Design review of a nanobody against ribosomal protein L31e

This site asks a binder to handle greasy and charged surfaces side by side. Leucines and aromatic rings lie along a strand edge and a neighboring helix, bordered by lysines and arginines, so a binder has to pair with exposed backbone, cover hydrocarbon and accommodate positive charge. The target is 50S ribosomal protein L31e from an unclassified Candidatus Bathyarchaeota archaeon, and the sequence may represent one domain of it.

Target sequence: MSLVMVRIPKKIAKQWVLRHEKDGLDEYNISIFLKLQYELKNYELTPERLLLFTMHFQKRGGQPMRAKLWVRERKINDVVELILIRAHAEPL

Starting nanobody: EVQLQASGGGLVQAGGSLRLSCAASGRISSDSVMAWFRQAPGKEREFVTAIDWDEGGTSYTDSVKGRFTISRDNAKNTVYLEMNSLKPEDTAVYYCATNVPTPILRVNDPKDYQYWGQGTQVTVSS

Modelled complex:
């Protein structure tokens, strides 16, 4: 079983994740979601793929939101790195 | 249920341009992507480009970056592929495809797409 690690570049964290913090988004939510969906989906591993995650999130009592998370998959030996390269969110 | 119809292929000289269209009959989900794949004789189907139906984010395979442009018209339920500076290596049948909504899509993997058009032939001569 490969180790799955998530990397969120500081630029995306500061510019995009922080903007949606009031809507219930944070780096921990993203990391847990990416790891879970990646592990649930994968029955066949291939090197270097572009992944698109669709993540729903909502702060209690707030506007339900949808994020589109573009992720680069890199596999080196027994480690899979998921790198968030582009993201967008809008109301459901 | 979605049915896709690709069109706009043809014969063109190297350096020329073509514009492909992919019309969908039925609703494309906001959680879906429209993609173009191509298959040359004797080769496996390969990813060319994709556009997210909702937010319009795009991805391109390296060999077409700067030459091909994908766009969408949600009102017409149609995706376009504008191909410029065509090379003989671009010769292939071009297919459009879309996916059933999923929390994770492998954008450049044809196995993640459930609906496929018939394809349109693009031939680039020297």
């Amino acid at each position: 079983m490969s180790l799955v690690m998530v990397r969120i570049p500081k630029k995306i964290a500061k510019q995009w994740v922080l903007r949606h913090e009031k809507d219930g988004l944070d780096e921990y939510n993203i990391s847990i979601f990416l790891k879970l969906q990646y592990e649930l989906k994968n029955y066949e591993l291939t090197p270097e793929r572009l992944l698109l995650f669709t993540m729903h999130f909502q702060k209690r009592g707030g506007q339900p939101m949808r994020a589109k998370l573009w992720v680069r998959e890199r596999k080196i030996n027994d480690v899979v790195e998921l790198i968030l390269i582009r993201a967008h969110a809008e109301p459901l | 249920e979605v049915q896709l119809q690709a069109s706009g292929g043809g014969l063109v000289q190297a350096g020329g341009s073509l514009r492909l269209s992919c019309a969908a009959s039925g609703r494309i989900s906001s959680d879906s992507v429209m993609a173009w794949f191509r298959q040359a004789p004797g080769k496996e189907r390969e990813f060319v480009t994709a556009i997210d139906w909702d937010e319009g984010g795009t991805s391109y395979t390296d060999s077409v970056k700067g030459r091909f442009t994908i766009s969408r018209d949600n009102a017409k339920n149609t995706v376009y592929l504008e191909m410029n500076s065509l090379k003989p290596e671009d010769t292939a049948v071009y297919y459009c495809a879309t996916n059933v909504p999923t929390p994770i899509l492998r954008v450049n993997d044809p196995k993640d797409y459930q609906y496929w058009g018939q394809g349109t032939q693009v031939t680039v001569s020297s």

All structures and changes in binding described here come from computation, and none has been checked by experiment. Residues are numbered sequentially along each chain, without an antibody numbering scheme.

In the starting model, the binder's CDR3 runs along the target's strand, with P103, L105 and V107 pairing backbone to backbone with target T54, L52 and L50. Acidic residues in CDR1 and CDR2 meet the target's R66 and K68. Each candidate is one mutation made in the running best, initially the starting nanobody.

Candidate 1. Predicted affinity for the target after L105F, in CDR3, is sharply reduced. The leucine's contact is a backbone hydrogen bond to target L52, which phenylalanine could in principle keep, yet the variant has no reliable bound model. The contacts do not explain the loss, and the mutation is dropped.

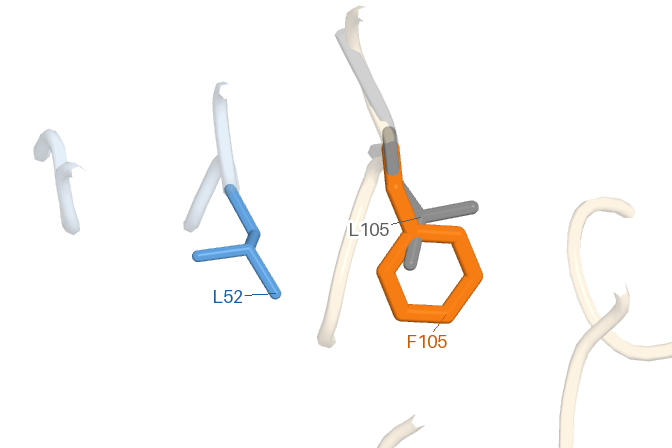
L105F beside target L52, with the old side chain in gray, the new one in orange and target residues in blue. Dashes in these pictures mark polar contacts in a single prediction; the discussion ignores those that don't recur across predictions.

Candidate 2. In the I104V variant, the binder's modelled hold on the target is weaker. This CDR3 isoleucine rests against target Q37, Y38, K41, L51 and F53. Valine, a carbon shorter, keeps the others but no longer reaches Y38, suggesting that the hollow between helix and strand needs the longer side chain. A new hydrogen bond from binder S30 to target R66 does not compensate, and isoleucine stays.

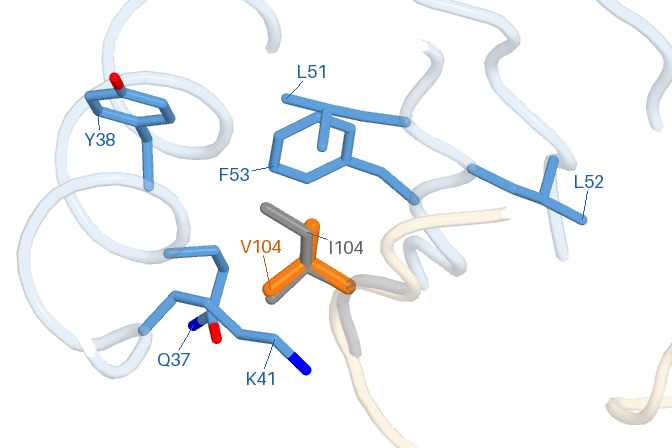
I104V among target Q37, Y38, K41, L51, L52 and F53.

Candidate 3. In the D112A variant, the predicted interaction with the target is greatly weakened. This CDR3 aspartate forms a salt bridge with target K41, which alanine cannot do. The missing charge is a plausible cause, but no dependable pose emerges to check that against. Aspartate is retained.

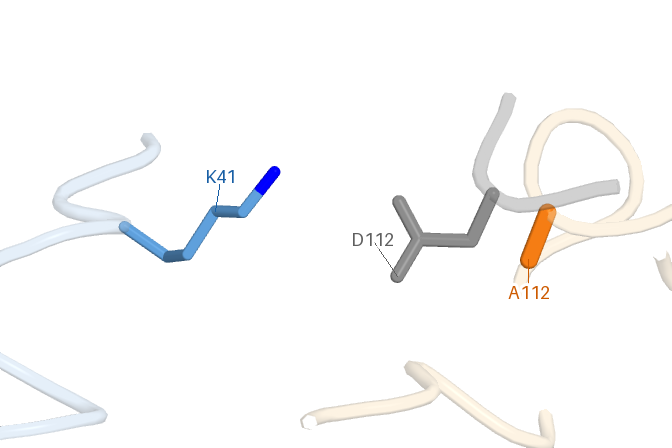
D112A and target K41.

Candidate 4. L105E is predicted to weaken binding severely. Glutamate puts a negative charge where the leucine pairs through its backbone with target L52, and the complex cannot be modelled with confidence. Acidity evidently does not help at every position facing this basic site. The running best is unchanged.

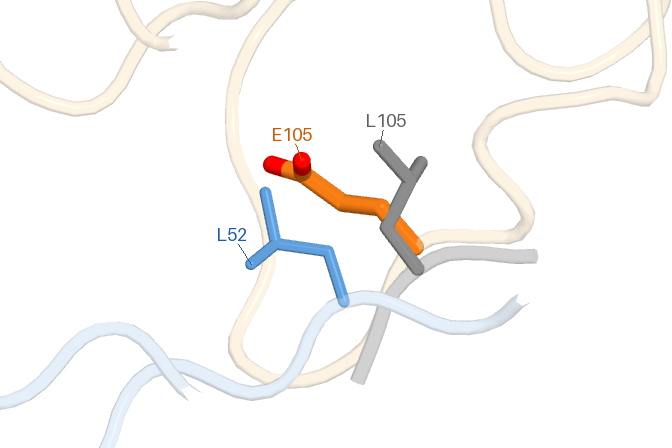
L105E next to target L52.

Candidate 5. L105K likely makes the binder much looser than the running best, according to the prediction. Lysine offers the opposite charge, yet again no trustworthy pose replaces the one that pairs with target L52. Since both charges and an aromatic ring fare badly, the cause may be the loss of leucine's particular shape. Lysine is set aside.

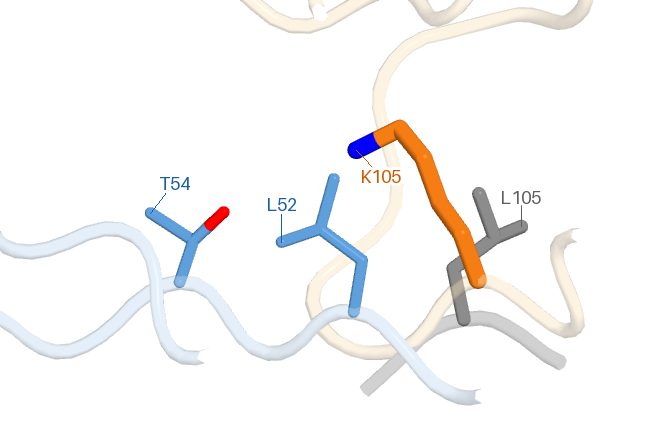
L105K with target L52 and T54.

Candidate 6. It seems from the modelling that P103S, placed in the running best, is highly unfavorable to binding. This CDR3 proline lies against target Q37 and hydrogen-bonds to the backbone of T54. Serine keeps the backbone bond and exchanges the packing for a hydrogen bond to Q37. Next door, binder I104 loses its contact with target Y38 and its backbone bond to K41, and other contacts shift around target R66 and K68. Proline's ring probably holds the loop in a shape that seats I104, and it stays.

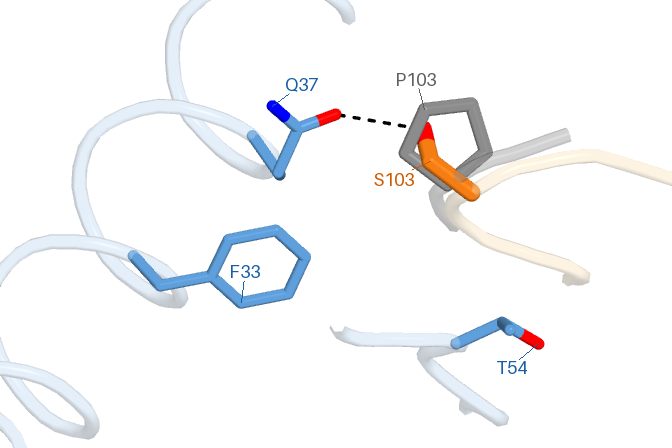
P103S near target F33, Q37 and T54.

Candidate 7. Computed affinity after K111R, in CDR3, is essentially unchanged. Arginine makes the same salt bridge to target E44 as lysine, so either positive group appears to serve. Binder I104 and V107 lose contact with target L51 at no evident net cost. With nothing gained, the running best keeps lysine.

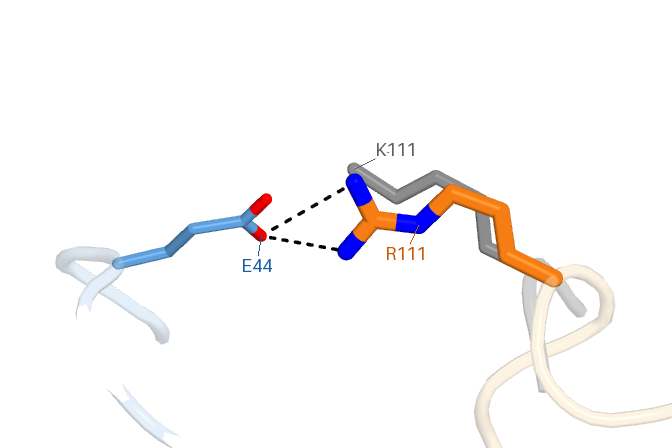
K111R and target E44.

Candidate 8. In the P103Y variant, the binder's predicted hold on the target is weaker. Tyrosine preserves the contact with target Q37 and the backbone bond to T54, and it also reaches F33. The added aromatic packing may offset some of proline's lost rigidity, which would explain a smaller penalty than serine's. Tyrosine is not carried forward.

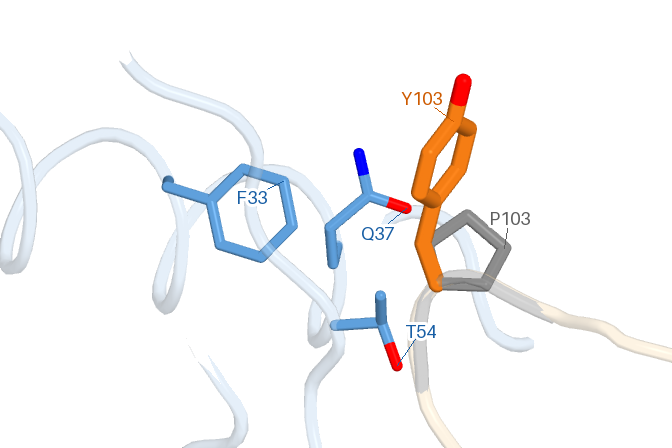
P103Y alongside target F33, Q37 and T54.

Candidate 9. In the N108D variant, the modelled interaction with the target is strengthened. The CDR3 asparagine only grazes target E48, R49 and L50, whereas aspartate lies against R49 and forms a salt bridge with it. The side chains are nearly the same size, so the new charge is the likely source of the gain. Elsewhere, binder D31 gains contact with target T54, while I104 and V107 lose theirs with L51. This candidate becomes the running best.

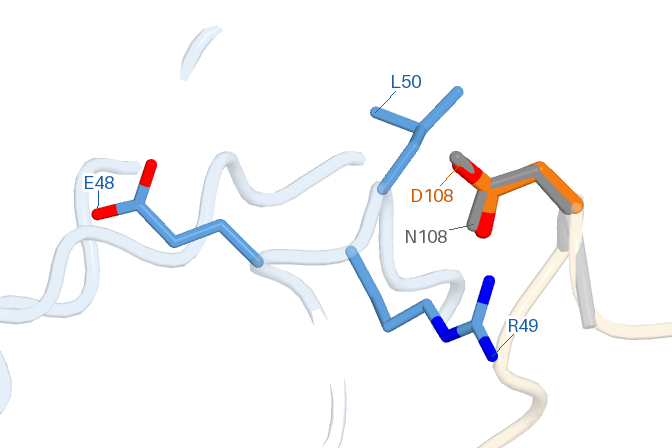
N108D beside target E48, R49 and L50.

Candidate 10. V107M is predicted to weaken binding drastically. This CDR3 valine pairs with the backbone of target L50 and nestles against L50, L52 and W70. Methionine is also hydrophobic, but yields no credible bound structure. A short, branched side chain favors strand geometry and may fit where a longer, flexible one cannot. Valine remains.

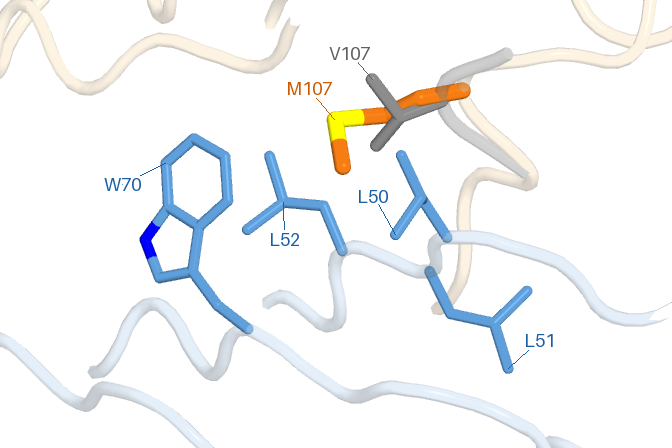
V107M among target L50, L51, L52 and W70.

Candidate 11. S32Y, in CDR1, likely gives a looser binder than the running best in the model. Serine only brushes target K68, and tyrosine finds no lasting contact with the target at all. Binder D31 loses its packing on target T54, and binder D54 comes close to the like charge of target E90, although S30 gains a hydrogen bond to R66. The ring may disturb the neighboring loops without adding any interface, and it is dropped.

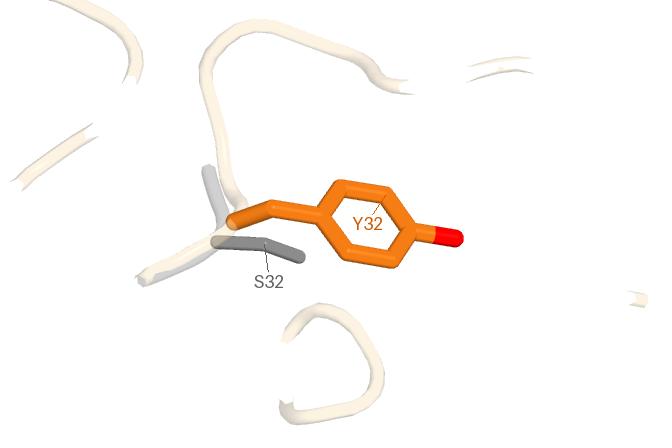
S32Y, with no target residue near enough to be drawn.

Candidate 12. It seems from the prediction that L105G is strongly unfavorable to binding. Glycine retains the atoms needed for the backbone bond to target L52, but no convincing pose is found. Removing the side chain thus fares as poorly as enlarging or charging it. Leucine may brace CDR3 in its binding shape, though the target contacts cannot show this. It stays.

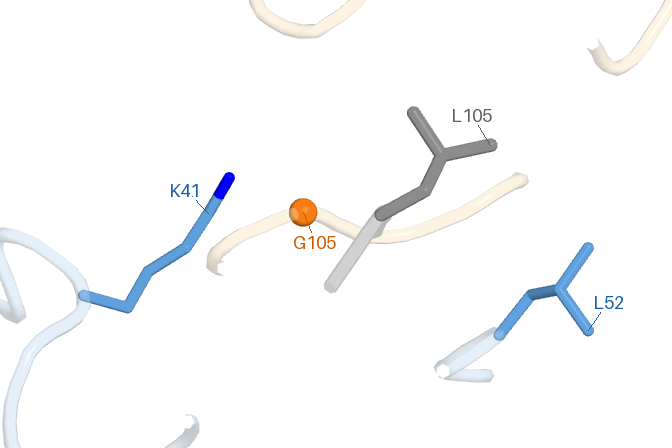
L105G laid onto the earlier design's pose, with target K41 and L52.

Candidate 13. Predicted affinity after P103F is reduced. Like tyrosine, phenylalanine adds packing on target F33 while keeping Q37 and the backbone bond to T54. Binder D31 loses contact with target T54, and binder D54 nears target E90. The similar outcomes for the two rings argue against tyrosine's hydroxyl as the problem and point again to the missing proline, which is kept.

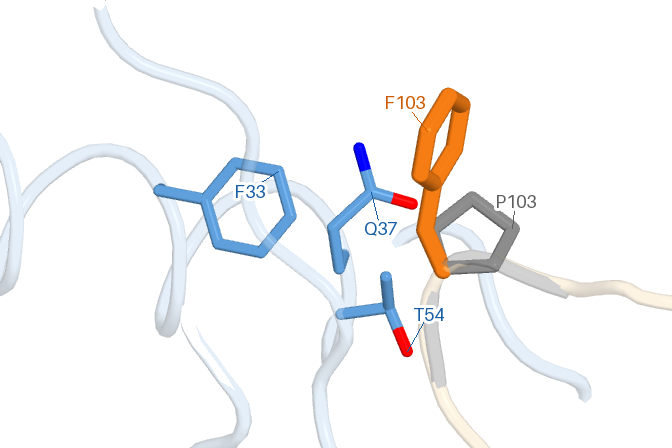
P103F against target F33, Q37 and T54.

Candidate 14. In the G57W variant, the binder's computed hold on the target is far weaker. This CDR2 glycine makes only glancing contact with target W70 and R86, and tryptophan packs on both. However, binder T58 loses its backbone hydrogen bond to R86, E55 leaves target K68, and D31 shifts from target T54 toward R66. The bulky ring probably displaces CDR2, or the loop needs a backbone shape that glycine allows. The mutation is discarded.

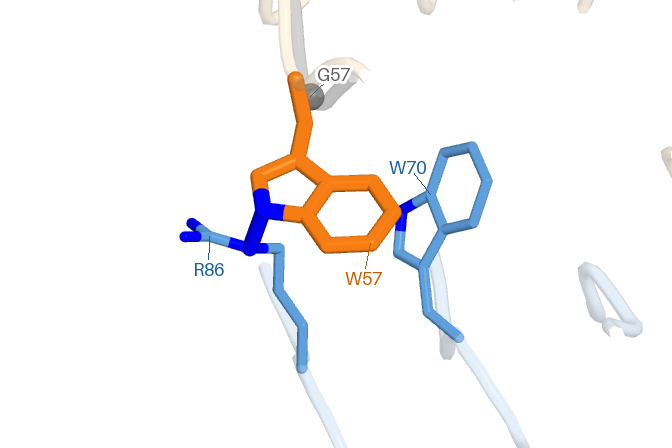
G57W with target W70 and R86.

Candidate 15. In the R106D variant, the predicted interaction is weakened. This CDR3 arginine sits close to the like charge of target K41, but also packs on K41, R49 and L51. Aspartate removes the repulsion and still touches R49 and L51, yet forms no salt bridge and loses K41. Binder I104 also loses target Y38 and its backbone bond to K41, while V107 loses L52. Arginine's long side chain seems worth more than its charge costs, so it remains.

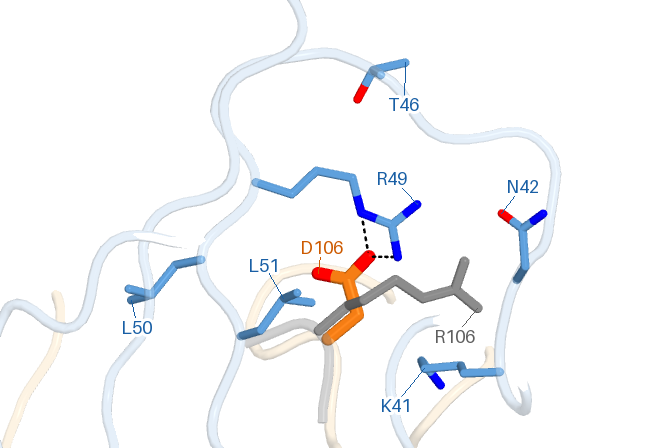
R106D surrounded by target K41, N42, T46, R49, L50 and L51.

Candidate 16. D54E, in CDR2, is predicted to improve binding. Aspartate forms a salt bridge with target R66, while the longer glutamate hardly meets that residue. Binder S30 gains a hydrogen bond to R66 and I104 gains contact with target Y43, while E55 loses its packing on K68. The local contacts do not explain the gain, which may come from a small resettling of the whole interface. This candidate becomes the running best.

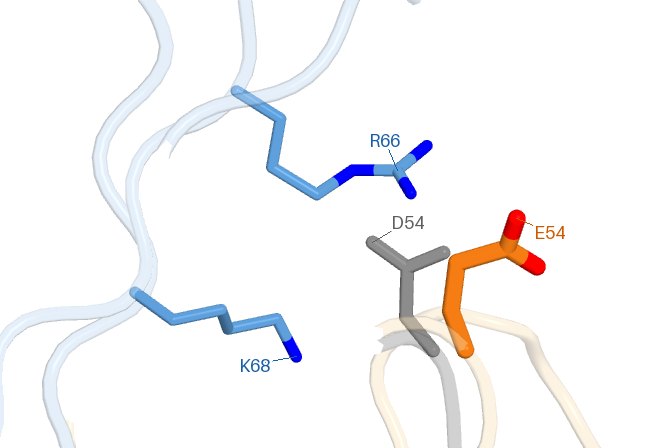
D54E near target R66 and K68.

Candidate 17. L105F, now alongside N108D and D54E, is again predicted to make a much looser binder than the running best. Leucine still pairs with the backbone of target L52, and the phenylalanine variant still cannot be placed reliably. The gains elsewhere do not make this position more tolerant, and leucine stays.

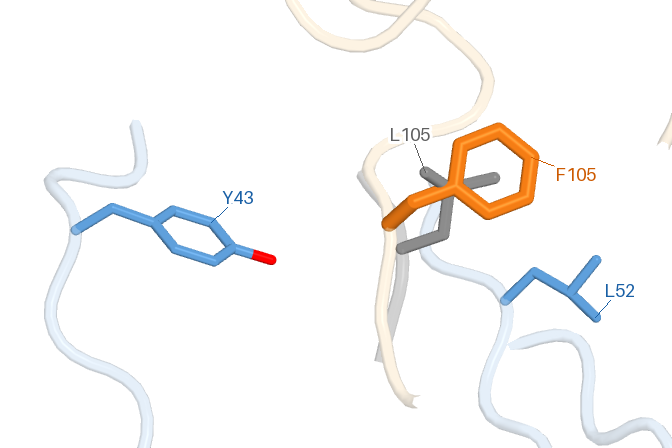
L105F with target Y43 and L52.

The best design overall is candidate 16, which carries N108D and D54E and is predicted to bind far better than the starting nanobody.

Final nanobody: EVQLQASGGGLVQAGGSLRLSCAASGRISSDSVMAWFRQAPGKEREFVTAIDWEEGGTSYTDSVKGRFTISRDNAKNTVYLEMNSLKPEDTAVYYCATNVPTPILRVDDPKDYQYWGQGTQVTVSS

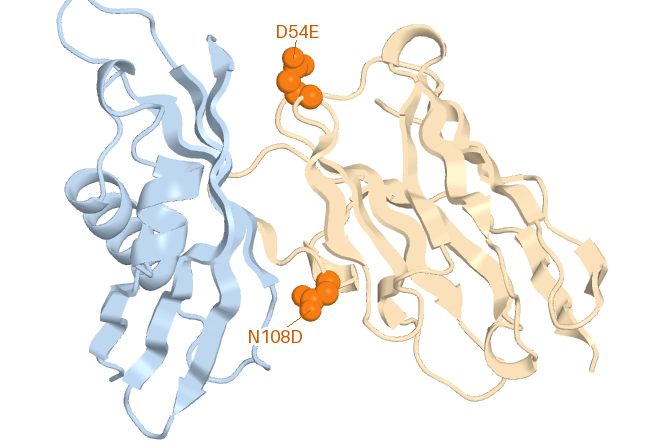
The whole final complex, with the target in pale blue, the binder in pale orange and side chains that differ from the start as orange spheres.

Its interface is modelled with confidence. Here binder D108 packs on target R49 and hydrogen-bonds with R49 and L50, while the salt bridge to R49 comes from neighboring D109. The starting salt bridges from binder K111 and D112 no longer appear, so individual charge pairings deserve less trust than the persistent strand pairing.

For this target, the predictions favor a CDR3 that pairs with the backbone of target L50, L52 and T54. On the binder, that means rigid proline at 103, isoleucine at 104 to reach target Y38, leucine at 105, a long side chain such as arginine at 106, and compact valine at 107 against target L50, L52 and W70. Around this core they favor aspartate at 108 near target R49, aspartate over alanine at 112, and glutamate at 54, with lysine or arginine equally acceptable at 111. Binder D31 and D52 hold the salt bridges to target R66 and K68, though neither is varied here. The predictions disfavor replacing L105, putting large rings at 32 or 57, and gaining aromatic packing or removing a like charge at the expense of the residues that appear to shape CDR3.